Side-chain swaps in a minibinder against a YopX family protein

The starting design was an 85-residue minibinder that sat along an exposed strand edge of its target, a YopX family protein from Eubacteriales. No binding was measured, and every structure and effect described here is a prediction.

Target sequence: MREILFKAKRLDNGEWVEGGCVHQTDYYGKKADKWFIVDGATTEDNDIGFAYEVDPDTVCQYIGLTDKNGVKIFEGDIVDIPGTNRPGIPAAVAYLWEQCQFVISRCGYNPVWLSEYDATKTFVVIGNVHNEEASDGQR

Starting binder: GEEEEELVVRLIIEDENGNEVEVEGIVIQMENNYLIVEVKDPKNGEYDEFLLKLDPETDKLKAVAKLSAKPEGKKKVTVDEIKEQ

Modelled complex:
């Protein structure tokens, strides 16, 4: 059974956090729109963890696969795929809603179905489209 | 129309000195397997929100996380009782 997992950037410090996702949609009858990632869902002696408020634009779902180093692959991750790289054009994991498919997306090229790759043997996660480095035009 | 009935949850919260304080929380959001509950912190008057989930082994709600924009400190929270008001 596939693990249901997300990551997103915390609003307080911009760091990634992984966990279950909670969407707060209501506050005493008024619409709300806050997103949280839950860390520490299992604790002892009634200790509780935190649900960190996150930037909703950075919420990324785990695709159910790891790269060759055992790193979990999420939507928006930028991956190095030896033998297929194109200079200056990152390969990003994306979800095509109309096709219900994960793909590798490169700007200016047709997307390629993720199933055409052996991600666990060949991918290396090197970033994510929501990273600060991406705002510099480098990934 | 506005609804006037609210679900309330009685919680036991450990304060910063280790003292247990009984507080009443209002359910502000309910989903199939979890609740978001808001309480007023008796020490500073600020509002805290907690995620409660149904424990499938006991069929009881268990507090699992504090919703926070600035996570700090350690919390111990026990769900005591749920009442309709």
């Amino acid at each position: 059974m596939r693990e249901i997992l997300f990551k997103a950037k915390r609003l307080d410090n911009g760091e990634w956090v992984e966990g279950g996702c909670v969407h707060q949609t209501d506050y005493y009858g008024k619409k709300a729109d806050k997103w949280f990632i839950v860390d520490g869902a299992t604790t002892e002696d009634n200790d509780i963890g935190f649900a960190y408020e996150v930037d909703p634009d950075t919420v990324c779902q785990y695709i159910g696969l790891t790269d060759k180093n055992g790193v979990k692959i999420f939507e928006g991750d930028i991956v190095d795929i030896p033998g297929t790289n194109r200079p200056g054009i990152p390969a990003a994991v994306a979800y095509l809603w109309e096709q219900c498919q994960f793909v590798i997306s490169r700007c200016g090229y047709n997307p390629v179905w993720l199933s055409e790759y052996d991600a666990t043997k060949t991918f290396v996660v090197i970033g994510n489209v929501h990273n600060e480095e991406a705002s510099d035009g480098q990934r | 129309g506005e609804e006037e009935e609210e679900l309330v949850v009685r919680l036991i919260i450990e304060d910063e000195n280790g003292n247990e304080v009984e507080v009443e929380g209002i359910v502000i959001q309910m989903e199939n397997n979890y609740l978001i509950v808001e309480v007023k912190d008796p020490k500073n008057g600020e509002y805290d929100e907690f995620l409660l989930k149904l424990d499938p082994e006991t069929d009881k709600l268990k507090a699992v996380a504090k919703l926070s924009a600035k996570p700090e400190g350690k919390k111990k929270v026990t769900v005591d009782e749920i009442k309709e008001q």

Residues below are the binder's unless marked as the target's. The binder's fifth strand paired backbone to backbone with target Gly49, Ala51 and Glu53, while its sixth strand and the preceding loop followed target Asn46 to Ile48. Strands two to four lay against target Val22 to Tyr28. Each candidate was compared with the parent sequence, meaning the best design up to that point.

The first candidate combined Val64→Ile and Ser68→Val. Val64 had paired with target Gly49, and Ser68 with target Ala51 and Glu53 while touching target Phe50. In silico, the swaps raised affinity, and this became the parent sequence. The backbone bonds survived, Val68 also reached target Tyr52, and Lys62 and Pro71 picked up target Thr43 and Arg10. Valine favors strands and suits aromatic neighbors, which may have helped, though neither swap was tested alone.

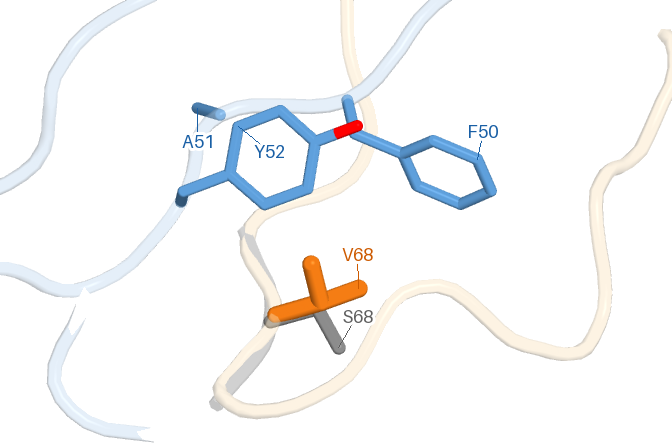
Ser68→Val beside target Phe50, Ala51 and Tyr52, with the old side chain gray, the new one orange and target residues blue. Each close-up shows one of several predicted models, with close polar atoms joined by dashes; the text counts only contacts that most of the models share.

Next came Ile64→Glu, Lys70→Arg and Lys74→Leu. Ile64 had paired with target Gly49, Lys70 had grazed target Asp12, and Lys74 had rested on target Phe50. Introducing these swaps sharply decreased predicted affinity. The binder had no reliable placement, so its contacts could not be read. A carboxylate near target Val38 and Asp47 was one plausible liability.

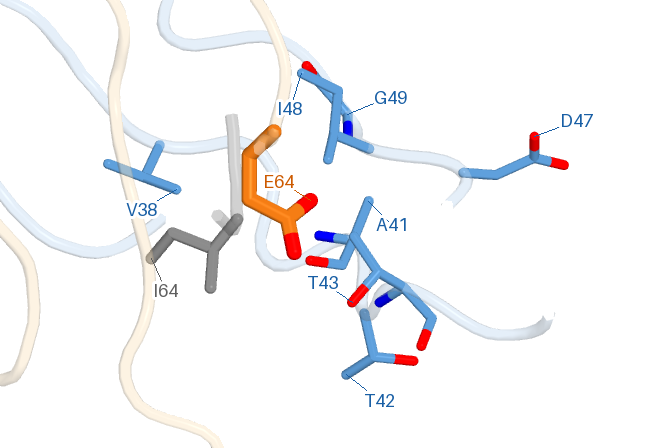
Ile64→Glu overlaid on the parent's pose, near target Val38, Asp47 and Gly49.

Ile26→Lys, Glu49→Arg and Phe50→Met replaced residues that had met target Tyr28, Gln24 and Ile48, respectively. Incorporating them was expected to reduce affinity greatly, and the docking became uncertain. Losing hydrophobic cover for target Tyr28 or Ile48 could have been responsible.

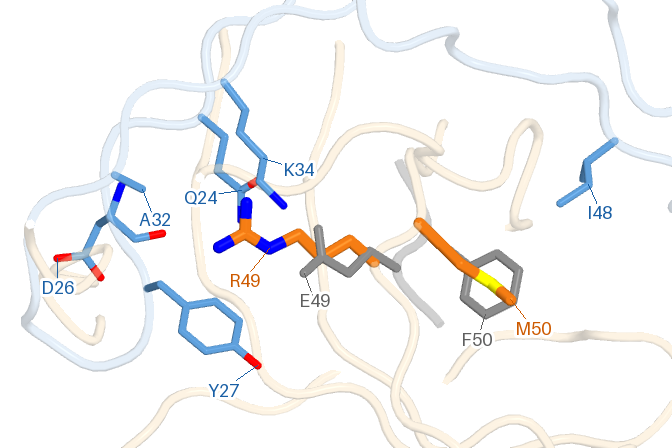
Glu49→Arg and Phe50→Met overlaid on the parent's pose, near target Gln24, Lys34 and Ile48.

Another candidate paired Glu49→Arg with Leu54→Glu and Leu67→Met. Glu49 had hydrogen-bonded to target Gln24, Leu54 had no lasting contact, and Leu67 had lain against target Phe36 and Ala51. The substitutions were roughly neutral for predicted affinity, so the parent sequence stayed. Arg49 kept the hydrogen bond despite the like charge of nearby target Lys34, and Met67 covered the same greasy patch as leucine. Arg49 alone therefore seemed unlikely to explain the previous result.

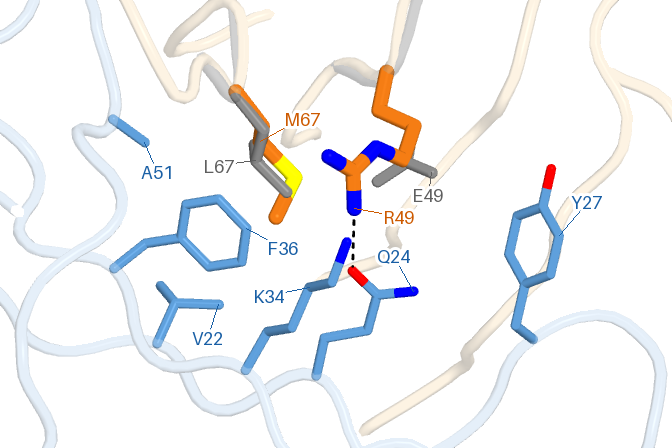
Leu67→Met and Glu49→Arg with target Gln24, Lys34, Phe36 and Ala51.

Ile64→Gln, Leu67→Asn and Lys76→Met followed. Ile64 had paired with target Gly49, Leu67 had covered target Phe36 and Ala51, and Lys76 had formed a salt bridge with target Asp47. In silico, the set lowered affinity steeply and gave no dependable binding mode. Putting polar amides on the pairing strand and removing the bridge's positive charge were both possible causes.

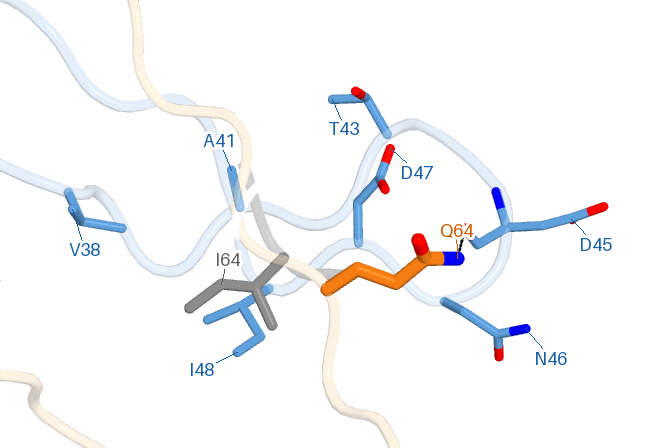
Ile64→Gln among target Val38, Thr43, Asp47 and Ile48.

Leu51→Trp and Pro71→Phe enlarged two residues, the first touching target Val22 and the second target Arg10, Phe50 and Tyr52. Introducing them cut modelled affinity drastically, leaving the complex poorly defined. Tryptophan may have been too bulky for its space, or the loop may have needed proline's rigidity.

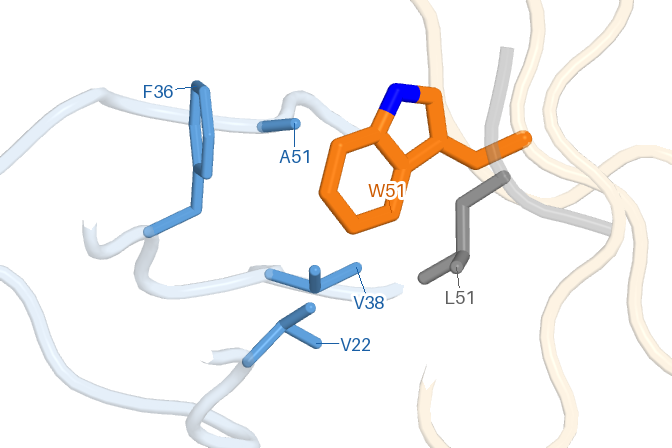
Leu51→Trp beside target Val22, Phe36, Val38 and Ala51.

The next swaps were Tyr34→Arg, Leu67→Pro and Lys70→Arg. Tyr34 had leaned on target Val22, Leu67 on target Phe36 and Ala51, and Lys70 only faintly on target Asp12. Incorporating these was predicted to reduce affinity severely, and no convincing pose emerged. Proline was the obvious suspect, since it lacks a backbone NH and tends to disrupt strands.

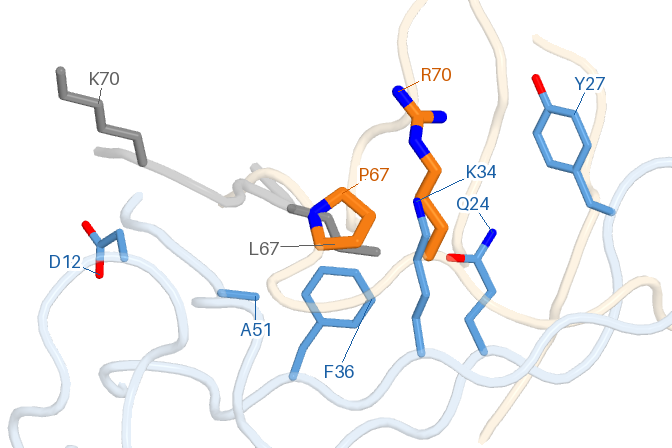
Leu67→Pro and Lys70→Arg overlaid on the parent's pose, near target Asp12, Phe36 and Ala51.

Then came Ile26→Arg, Glu38→Val and Lys66→Asp. Ile26 had touched target Tyr28, Glu38 had hydrogen-bonded to target Tyr27 and Tyr28, and Lys66 had paired with target Gly49 and Ala51. The substitutions greatly reduced computed affinity. Arg26 still reached its tyrosine and Asp66 kept its backbone bonds, but Val38 lost both tyrosines and Val68 lost its bond to target Ala51. Valine cannot accept a hydroxyl's hydrogen bond, and aspartate is a poor strand former, so both sites may have suffered.

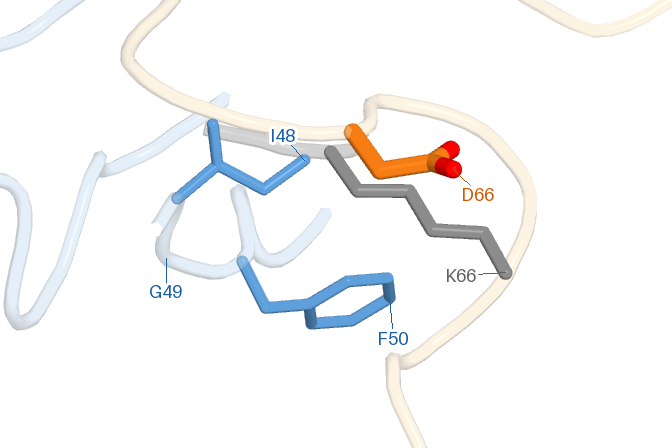
Lys66→Asp alongside target Ile48, Gly49 and Phe50.

Gln29→Arg, Ala65→Pro and Glu72→Leu were tried together. Gln29 had hydrogen-bonded to the target backbone around His23 and Thr25, Ala65 had nestled against target Phe50 and Ala51, and Glu72 had brushed target Phe50. In silico, affinity fell a long way, and the binder found no settled position. Arginine may have fitted the glutamine's niche badly, and proline may have distorted the pairing strand.

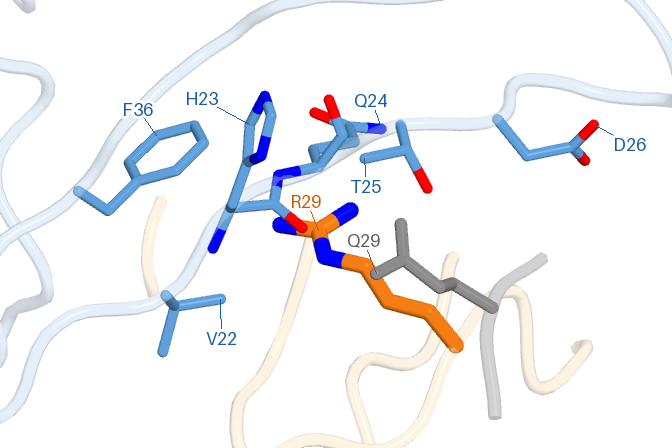
Gln29→Arg overlaid on the parent's pose, near target His23, Gln24, Thr25 and Asp26.

Glu38→Met, Lys66→Arg and Lys76→Asn altered the partners of target Tyr27 and Tyr28, of target Gly49 and Ala51, and of target Asp47, respectively. Introducing them decreased predicted affinity by a wide margin. Met38 still lay against the tyrosines but made no hydrogen bonds, and Asn76 touched target Asn46 without any salt bridge. Arg66 stayed paired, although Ile64 lost its bond to target Gly49. Packing alone apparently did not make up for the missing polar interactions.

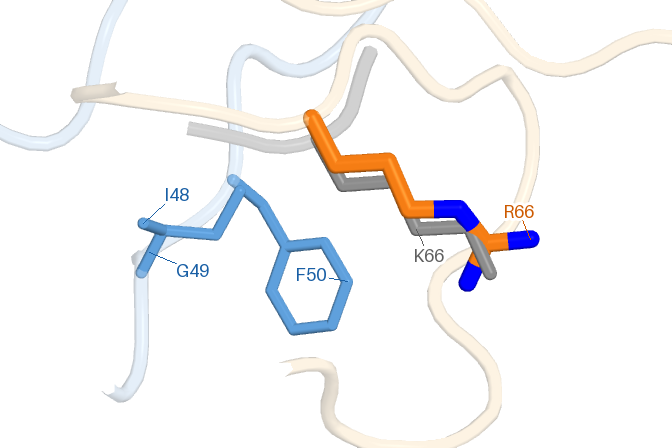
Lys66→Arg alongside target Ile48, Gly49 and Phe50.

Glu6→Arg, Asp59→Gly and Ala69→Glu involved residues with little contact, as only Ala69 had even skimmed the target, at Asp12 and Glu53. Incorporating them was expected to boost affinity, and this candidate became the parent sequence. Arg6 now lay against target Tyr28, plausibly a useful meeting of a long cationic side chain and an aromatic ring. Gly59 stayed out of contact, and Glu69 sat near the like charge of target Glu53, so the contacts explained the gain only partly.

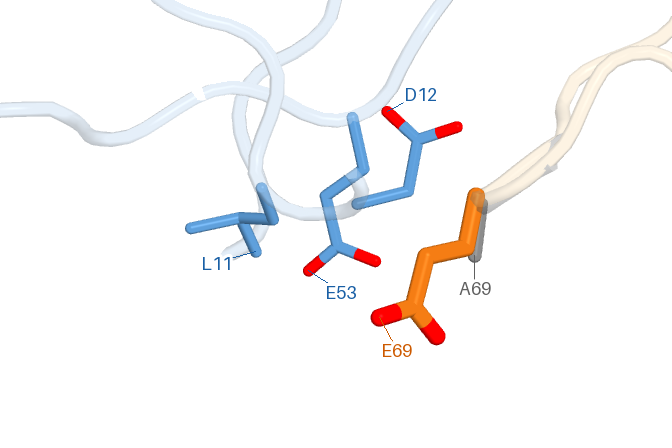
Ala69→Glu near target Leu11, Asp12 and Glu53.

The following candidate carried Glu38→Tyr, Glu69→Gln and Lys74→Glu. Glu38 had bonded to target Tyr27 and Tyr28, Glu69 had neighbored target Glu53, and Lys74 had rested on target Phe50. The substitutions reduced modelled affinity heavily. Gln69 gained a hydrogen bond to target Lys34 and contact with target Phe36, but Tyr38 and Glu74 both lost touch with the target. Like the other replacements for Glu38, tyrosine failed to reproduce its hydrogen bonds, which probably contributed.

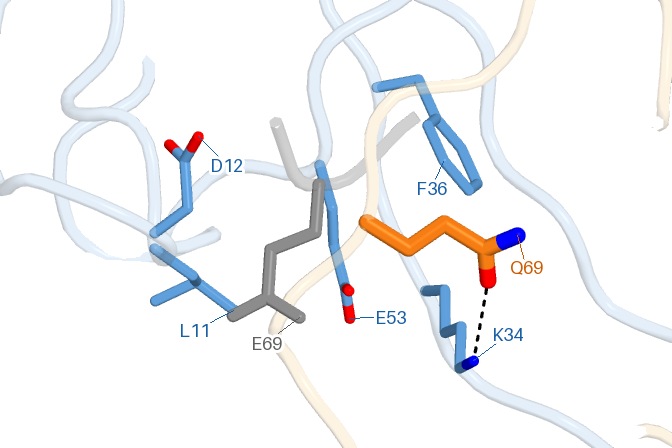
Glu69→Gln with target Asp12, Lys34, Phe36 and Glu53.

Ala63→Asp and Lys74→Arg changed a residue that had just reached target Ile48 and one that had lain on target Phe50. In silico, the pair lowered affinity dramatically, with no trustworthy pose. Lysine to arginine is conservative, so a charged strand residue beside target Ile48 seemed the likelier problem, though this was not isolated.

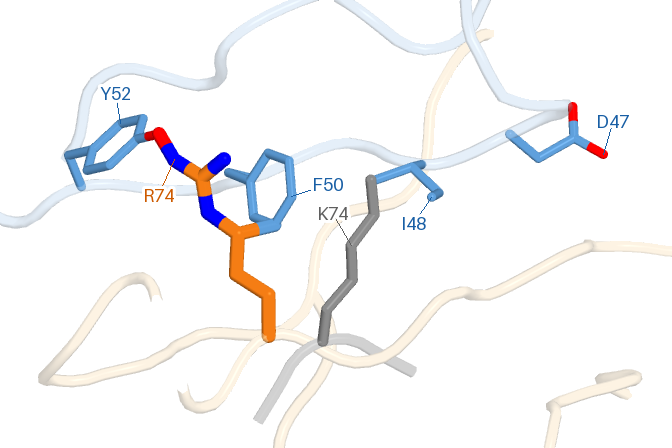
Lys74→Arg near target Asp47, Ile48, Phe50 and Tyr52.

Ile26→Val, Lys66→His and Leu67→Val came next. Ile26 had touched target Tyr28, Lys66 had paired with target Gly49 and Ala51, and Leu67 had covered target Phe36 and Ala51. Introducing the swaps greatly decreased predicted affinity and left the placement unresolved. The shorter valines may have fallen short of their aromatic partners, which would fit the earlier tolerance of the longer Met67.

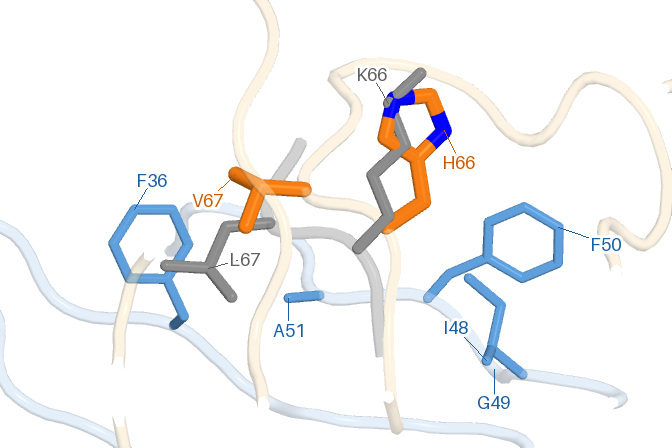
Lys66→His and Leu67→Val beside target Phe36, Gly49, Phe50 and Ala51.

In Glu49→Gln, Gly73→Lys and Asp80→Leu, only Glu49 had held a steady contact, its hydrogen bond to target Gln24. Incorporating the three was predicted to boost affinity, and they were carried into the parent sequence. Gln49 kept the bond, Lys73 grazed target Phe50, and Leu80 made no lasting contact. Glu72 and Lys75 settled against target Phe50 and Ile48, and Lys76 regained a salt bridge to target Asp47 that had lapsed, while Arg6 left target Tyr28 and Pro71 left target Phe50. Each swap made the binder less negative, which may have suited this acidic site.

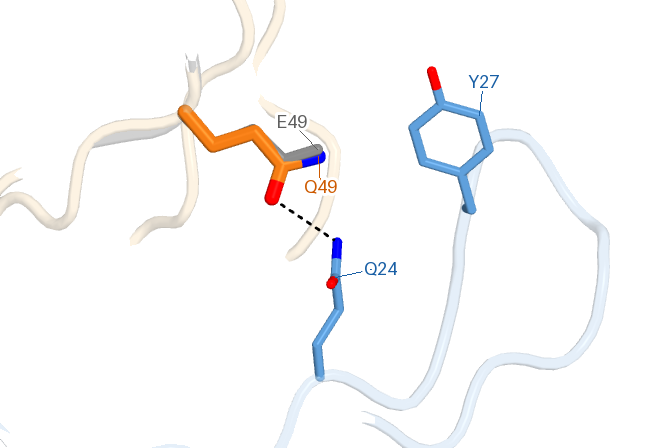
Glu49→Gln with target Gln24 and Tyr27.

Ala65→Glu and Lys75→Glu replaced a residue tucked against target Phe50 and one that had both paired with and leaned on target Ile48. The substitutions severely reduced expected affinity, and no clear binding mode remained. Added carboxylates near target Asp39 and the acidic loop before target Ile48 could have been repelled, and glutamate may also have crowded the alanine's space.

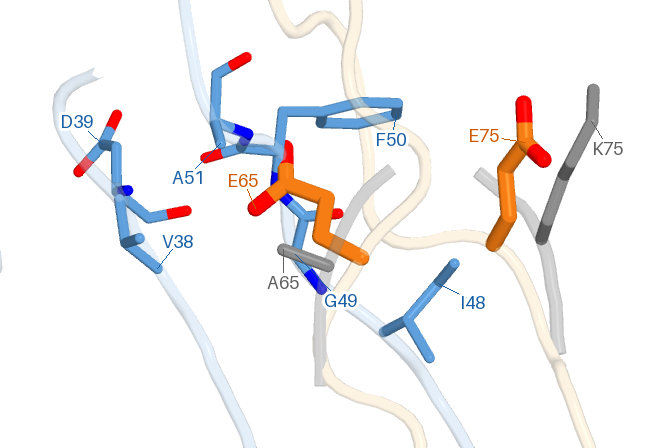
Ala65→Glu and Lys75→Glu overlaid on the parent's pose, near target Asp39, Ile48 and Phe50.

Ile28→Phe, Ala63→Gly and Lys74→Leu were also combined. Ile28 had sat against target Tyr27 and Tyr28, while Ala63 had lightly touched target Thr42 and Ile48, and Lys74 target Phe50. In silico, affinity dropped steeply, and the docking was again unreliable. A larger ring may have crowded the tyrosines, or glycine may have loosened the strand.

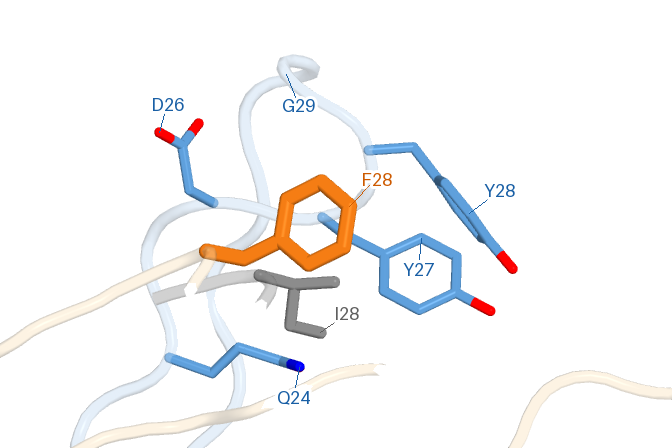
Ile28→Phe near target Gln24, Tyr27 and Tyr28.

The best design overall carried Glu6→Arg, Glu49→Gln, Asp59→Gly, Val64→Ile, Ser68→Val, Ala69→Glu, Gly73→Lys and Asp80→Leu. It was predicted to bind far better than the start, with a confidently modelled interface.

Final binder: GEEEERLVVRLIIEDENGNEVEVEGIVIQMENNYLIVEVKDPKNGEYDQFLLKLDPETGKLKAIAKLVEKPEKKKKVTVLEIKEQ

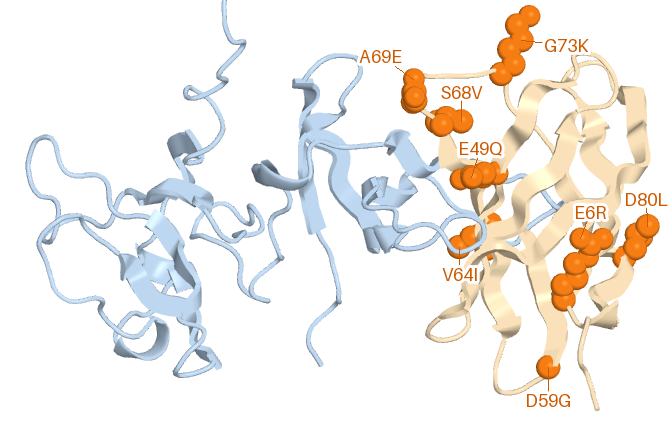
The final complex, with the target pale blue, the binder pale orange and side chains that differ from the start as orange spheres.

Because swaps always came in groups, the lessons for single positions remained inferences. The predictions favored an intact binder strand from positions 64 to 68, paired with target Gly49 to Glu53. That meant isoleucine at 64, a small alanine at 65, lysine at 66, leucine or methionine at 67 over target Phe36, and valine at 68 against target Phe50 and Tyr52, followed by Pro71 in the loop. At the target's tyrosine loop, they favored Ile26 and Ile28 for packing, Glu38 for the hydroxyls and Gln29 for the backbone. Position 49 could reach target Gln24 with glutamate, glutamine or arginine. Binder Leu51 covered target Val22, binder Phe50, Lys75 and Val77 covered target Ile48, and Lys76 answered target Asp47. The predictions argued against proline or acidic residues in positions 63 to 67, larger aromatics at 28, 51 or 71, replacing Glu38, and giving up positive charge beside the target's acidic loop.